Scientist: The target is a JAB domain-containing protein from Synechococcales.

Its sequence: MGGSWPEQLVIDRRALTVLEAIVRAAHPQEGCALLIGPIPTGHADHRWRITTAWPCLNVWEPEPERHRRFALDPREQLQAQKWARSRGLSVIGAAHSHPTSAAVPSALDLELAMPPTVLLIASGLHQELRGWWLTETGDGTAAEPLPLASDDEARPGGLGD

The starting minibinder: MRIPLDDDESVEFIEFKSPKELSIREIRRYIRKELKERGIPPSKLKKNFIYGILPSKDPDKKEYSYLVGVLLK

Predicted structure:
């Protein structure tokens, strides 16, 4: 990333509702989606926004492993990116669920990631959604927690308070 | 197969098989070699040239298949 990184994520309520539906519909398999939002440009904006959750099928093979593994088809990723760019947006990351484990990236999640990227993980075990910033290090991928809020949480009590 | 992303960028999809499971580094190495054999110069590759990877395994065989999207400028 040419000097742009997030320190906080804000997800639109509608995108969050879609993401929750994707996770629920896939259960007990891992559900997955691509995350789309505005490109932070020219302002060193470290508060990134997710405006669309793009539904994806978990296409991991073999199918019996999909309760603990997921894969996205890169052709669908390309379709989502073309859609996003035509609207002045970009695919900024991905989301998936851990039906029976914590919302923490697994070793495989880190191995298969394409850093730098945003990753959201929904845990069925702890009933929580967590954000992560993934970056490339010398021999692998590091994950840093990202604060995540919905735009409703940012607004209800005041004007940006 | 090469699919335009915009005026300046495209994605090339490359499929291949391996008798063993490959790391990201091994996949990158294979893709660089494959592009060189196809006459695509290294200057066409961005640093993060792997756009996406779809691995799969035949449950009845010791064979791994990879569909890799490669970002070209």
């Amino acid at each position: 990333m040419g000097g742009s990184w997030p320190e906080q994520l804000v997800i639109d309520r509608r995108a969050l509702t879609v993401l929750e539906a994707i996770v629920r519909a896939a259960h007990p398999q891992e559900g997955c989606a691509l995350l789309i939002g505005p490109i932070p440009t020219g302002h060193a904006d470290h508060r990134w926004r997710i405006t669309t959750a793009w539904p994806c099928l978990n296409v991991w093979e073999p199918e019996p492993e999909r309760h603990r593994r997921f894969a996205l088809d890169p052709r669908e990723q390309l379709q989502a990116q073309k859609w996003a760019r035509s609207r002045g947006l970009s695919v900024i990351g991905a989301a998936h669920s851990h039906p029976t484990s914590a919302a923490v990236p697994s070793a495989l999640d880190l191995e298969l990631a394409m850093p730098p990227t945003v990753l959201l993980i929904a845990s069925g075990l702890h009933q929580e959604l967590r954000g992560w910033w993934l970056t490339e290090t010398g021999d692998g991928t590091a994950a840093e927690p990202l604060p995540l809020a919905s735009d409703d949480e940012a607004r209800p009590g005041g004007l940006g308070d | 197969m090469r699919i335009p992303l915009d005026d300046d960028e495209s994605v090339e999809f490359i499929e291949f098989k391996s008798p063993k499971e490959l790391s990201i580094r091994e996949i990158r190495r294979y893709i660089r070699k494959e592009l060189k054999e196809r006459g695509i110069p290294p200057s066409k590759l961005k640093k993060n040239f792997i756009y996406g990877i779809l691995p799969s395994k035949d449950p009845d065989k010791k064979e791994y298949s990879y569909l890799v999207g490669v970002l070209l400028k």

All structures and binding effects discussed here are computed predictions, not measurements.

What does I3→V + D6→N + L54→A + K57→Y do to the binder?

Colleague: It makes a better predicted binder, which becomes the template for further replacements. In the binder's third strand, L54 lies against target V59, D73 and P74, whereas the small A54 only grazes A71 to P74. The binder shifts, and its Y57 forms a backbone-to-backbone hydrogen bond with target E61. V3 lets go of target L78, and the salt bridges to target R85 disappear. Less bulk at 54 may let the strand settle closer, but no replacement is tested alone.

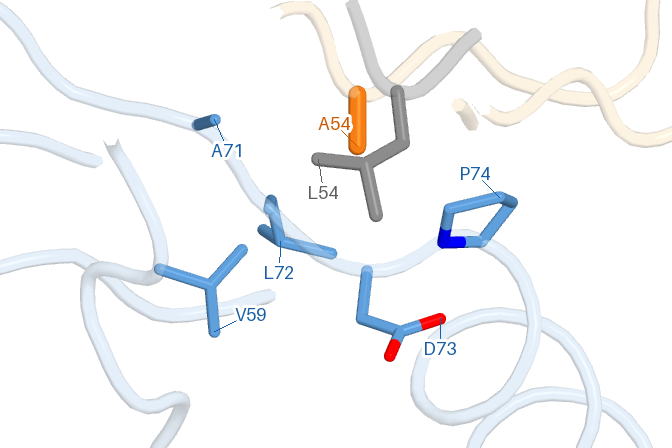
L54→A beside target V59 and A71 to P74, with the old side chain gray, the new one orange and target residues blue. Dashes in these pictures mark polar contacts in a single prediction; some don't hold up in repeat predictions, and the text doesn't count them.

Scientist: What about Y51→L + L67→F on that template?

Colleague: This mutant is a better predicted binder too, and both replacements are kept. Binder L51, in the third strand, loses the tyrosine's hydrogen bond to the target's Q77 backbone, but still meets Q77 and L78 and adds Q81. F67, in the fourth strand, covers target P74 and R75 as leucine does. These nonpolar shapes may fit the target helix more closely.

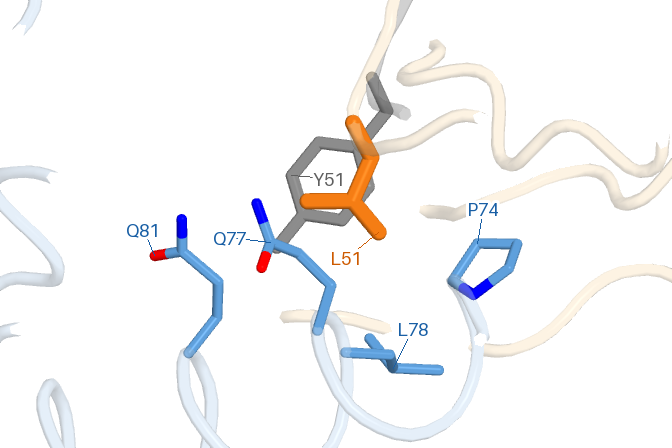
Y51→L beside target P74, Q77, L78 and Q81.

Scientist: And I24→N + S56→K?

Colleague: That gives a far poorer predicted binder. N24, in the binder's helix, hydrogen-bonds to the backbone of target E111 and A113, residues that isoleucine only brushes. K56 rests against target E61, like serine. Binder P4 loses a backbone hydrogen bond to target K82, but the contacts don't explain so large a drop.

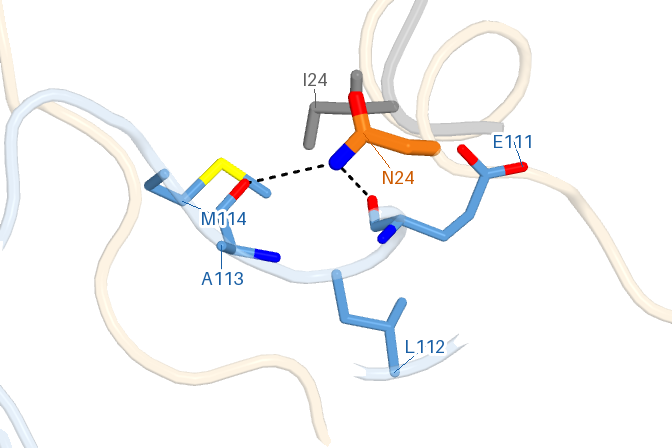
I24→N beside target E111, L112, A113 and M114.

Scientist: How does L5→E + S56→F + Y57→L + V68→Y fare?

Colleague: It is a much poorer predicted binder, with no reliable placement on the target. In the template, L5 nestles among target L78, Q81, K82 and R85, S56 and Y57 run alongside target E61, and V68 skims target P74. A charge at 5 or a ring at 56 could disrupt that fit, though the four effects can't be separated.

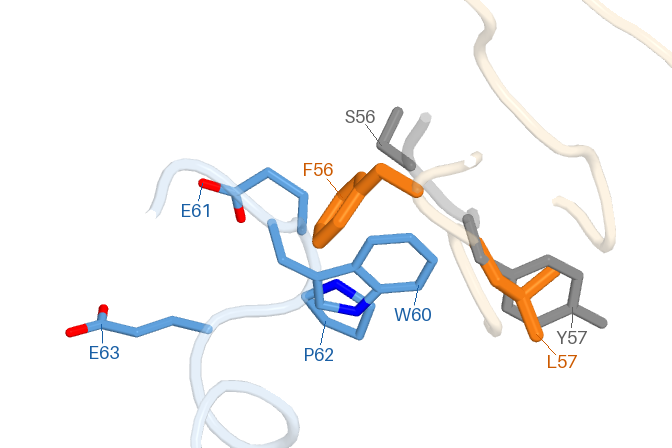
S56→F + Y57→L laid onto the template's pose, beside target W60 to E63.

Scientist: What happens with Y57→K alone?

Colleague: It is a comparable predicted binder, so the template keeps Y57. Lysine preserves the backbone hydrogen bond with target E61, contacts W60 and P62, and adds a salt bridge to E65. This suggests that the backbone pairing, which either residue can supply, matters more than the extra side-chain contacts.

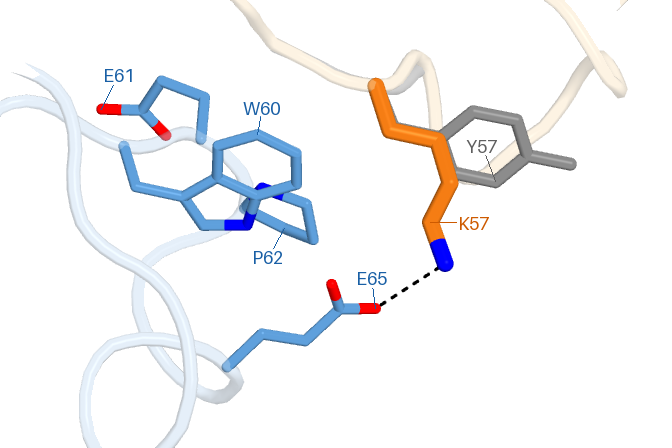
Y57→K beside target W60, E61, P62 and E65.

Scientist: And A54→F?

Colleague: A far poorer predicted binder results. The ring presses against target V59 and D73, and the binder moves. Its E9 and E21 lose salt bridges to target R85 and R69, its I50 leaves target M114, and E21 ends up near the like-charged target E65. Position 54 seems to have too little room for a large side chain.

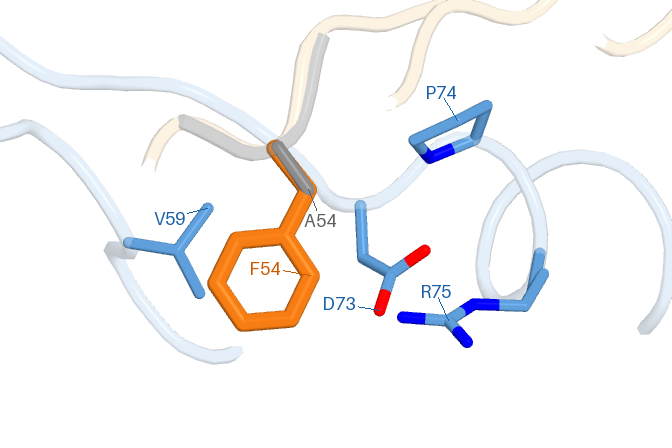
A54→F, with the old binder laid onto the new pose, beside target V59, D73, P74 and R75.

Scientist: What comes of P55→Q + S56→N?

Colleague: The pair makes a much poorer predicted binder. Q55 keeps proline's contact with target W60, reaches L112 and hydrogen-bonds to R69. N56 stays against target E61 and bonds to the V59 backbone. These gains don't account for the result. Possibly proline's rigidity or serine's small size helps shape this strand.

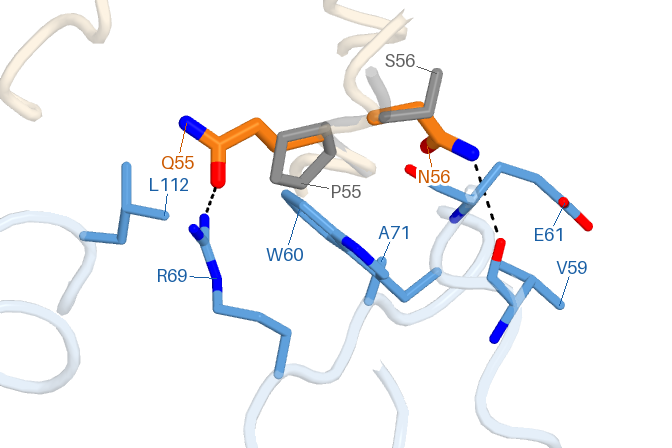
P55→Q + S56→N beside target V59, W60, E61, R69 and L112.

Scientist: Does E9→D change anything?

Colleague: It is about as good a predicted binder as the template, which retains E9. The shorter aspartate, in the second strand, loses the salt bridge to target R85, while binder D7 picks one up. Neighboring acids may be able to stand in for one another here.

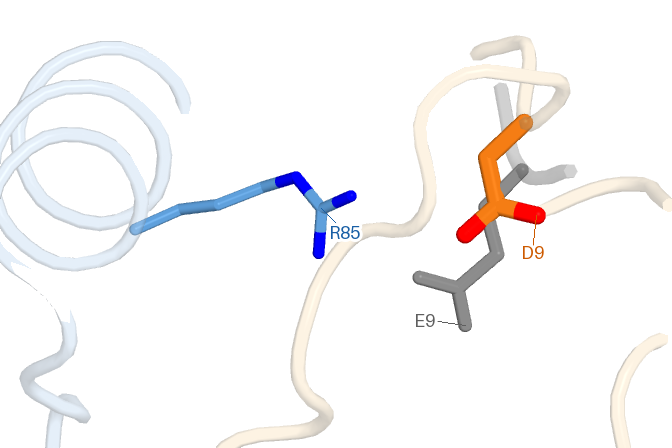
E9→D beside target R85.

Scientist: How about L22→E + R28→Y + S56→E?

Colleague: This is a far poorer predicted binder, and its bound position is uncertain. In the template, loop residue L22 lightly touches target E111 and L112, helix residue R28 grazes target E136, and S56 meets target E61. Adding two acids and removing a base near these glutamates plausibly causes repulsion.

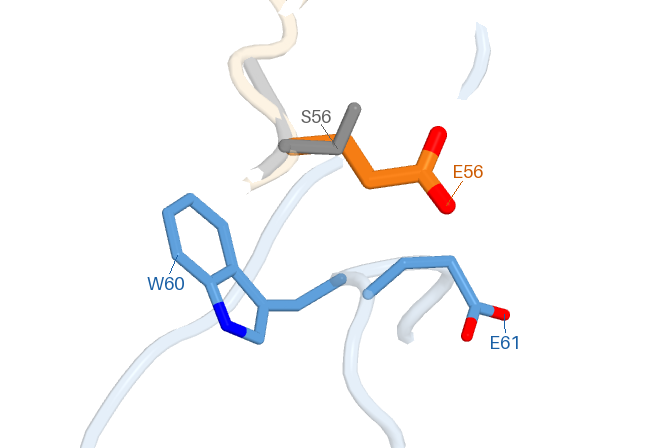
S56→E laid onto the template's pose, beside target W60 and E61.

Scientist: And E21→V + S56→W + F67→V?

Colleague: That mutant is also a much poorer predicted binder, without a dependable docking arrangement. Valine can't reproduce the salt bridge from binder E21 to target R69, and it offers less surface than F67 to target P74 and R75. Tryptophan may crowd target E61. Any of these could contribute.

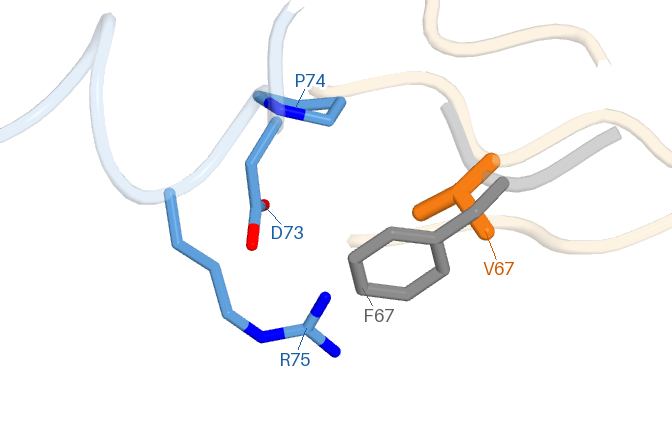
F67→V beside target D73, P74 and R75.

Scientist: What does F13→V + P55→N + S56→N + P59→D give?

Colleague: A far poorer predicted binder, whose contacts can't be assigned with confidence. The template's F13, in the second strand, spans target P74, R75 and L78, and valine would probably cover less. The residues facing target W60 and E61 change as well, while binder P59 has no stable contact to lose.

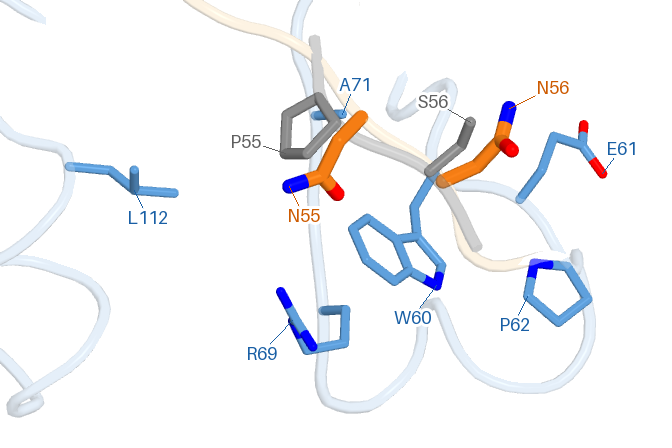
P55→N + S56→N laid onto the template's pose, beside target W60, E61, P62 and R69.

Scientist: What about F13→I + I27→M + L51→F + F67→Y?

Colleague: It comes out a much poorer predicted binder, with no convincing pose. Template residue I27 only skims target L112, but F13, L51 and F67 together cover the target helix from P74 to Q81. Reshaping all three may spoil their joint fit, even though the new side chains are largely hydrophobic.

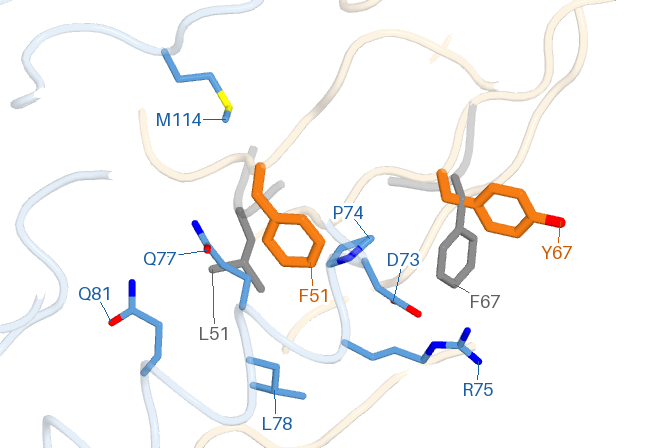
L51→F + F67→Y laid onto the template's pose, beside target P74, R75, Q77, L78 and Q81.

Scientist: And I27→Q + I50→G?

Colleague: Together they yield a far poorer predicted binder. Glycine removes the loop side chain that rests on target M114, and Q27 loses the light touch on target L112. Binder L51 also leaves target L78, and Y57 loses its backbone bond to target E61. Lost nonpolar contact and a more flexible loop might unsettle the strand that follows.

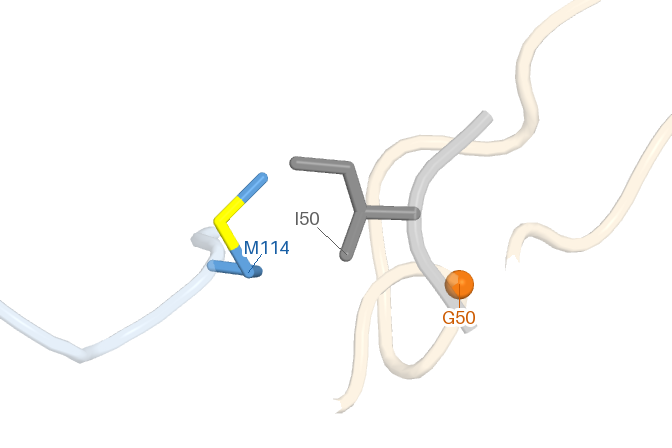
I50→G beside target M114.

Scientist: How does V3→E + N6→D + R29→K + P55→I compare?

Colleague: It is a poorer predicted binder than the template. E3 gives up valine's contact with target L78, D6 only brushes target R85, and position 29 has no steady partner either way. I55 keeps target W60 and adds L112. The cost could lie in uncovering L78 or in losing the proline.

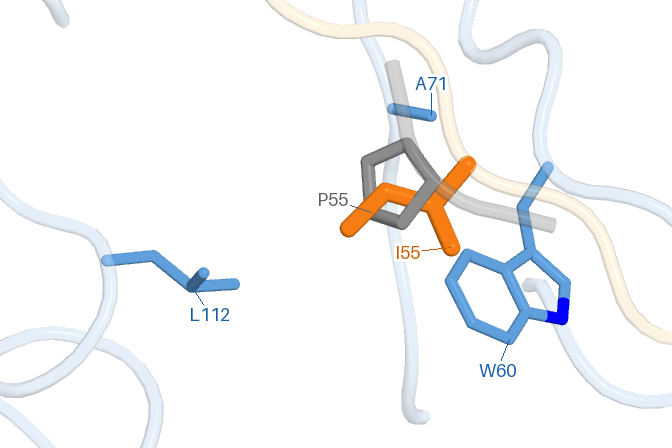
P55→I beside target W60, A71 and L112.

Scientist: And N6→D by itself?

Colleague: That is a better predicted binder and becomes the template. Restoring the starting aspartate in the first strand turns a glancing contact with target R85 into a salt bridge. The charge pairing apparently outweighs losing binder P4's hydrogen bond to target K82 and L51's contact with target Q81. A helpful replacement can thus be hidden in a losing combination.

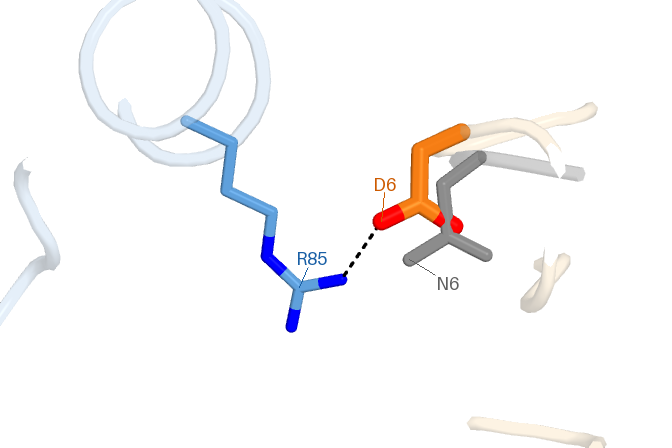
N6→D beside target R85.

Scientist: What does S23→N + I31→V + R38→K do?

Colleague: It produces a better predicted binder, and all three are carried forward. Loop residue N23 lies against target E111, as serine does, and helix positions 31 and 38 make no lasting target contact before or after. Binder R25 gains packing and a salt bridge with target E136. The helix may sit more favorably, but no single replacement can take the credit.

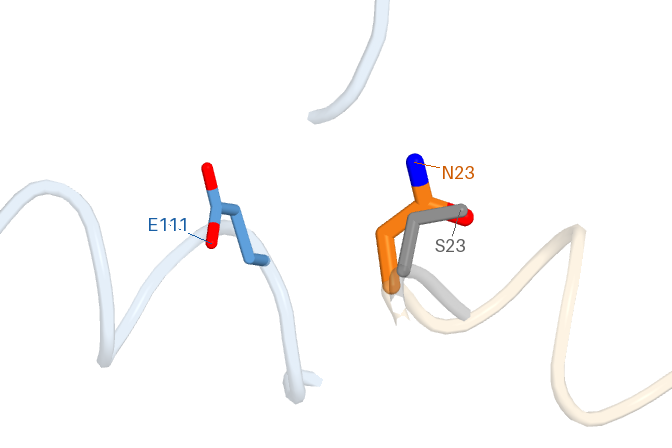
S23→N beside target E111.

Scientist: Which design is best overall?

Colleague: This latest template, a far better predicted binder than the start, with a confidently modelled interface. It carries I3→V + S23→N + I31→V + R38→K + Y51→L + L54→A + K57→Y + L67→F.

Its sequence: MRVPLDDDESVEFIEFKSPKELNIREIRRYVRKELKEKGIPPSKLKKNFILGIAPSYDPDKKEYSYFVGVLLK

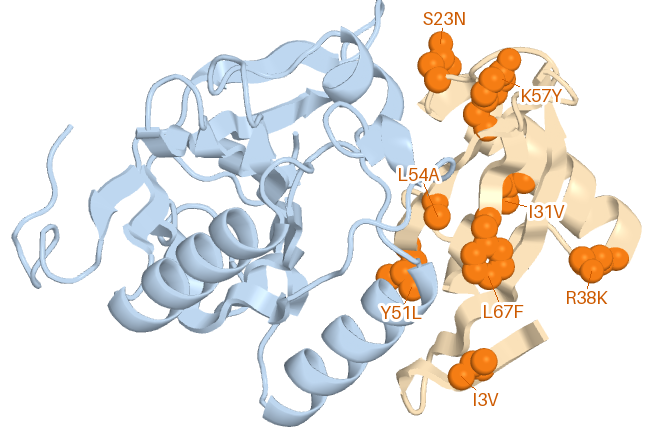
The whole final complex, target pale blue and binder pale orange, with side chains that differ from the start as orange spheres.

Scientist: So what does this target want from a binder?

Colleague: The predictions favor a fitted nonpolar surface against the target helix around P74 and L78, supplied by binder V3, L5, V11, F13, L51 and F67, with I50 and I53 covering target M114. Along the third strand, they favor a small residue at 54, P55 against target W60, S56 against target E61, and a backbone bond to E61 from 57, where tyrosine or lysine serves. Complementary charges surround this: binder D6 and E9 pair with target R85, E21 with target R69, and R25 and R28 with target E136.

They argue against bulk at 54 and, less directly, against stripping or extensively reshaping the nonpolar contacts, or adding acids near the target's glutamates. Every mutant that replaces P55 or S56 is a poorer predicted binder, though always with other replacements present, so keeping both is the cautious choice.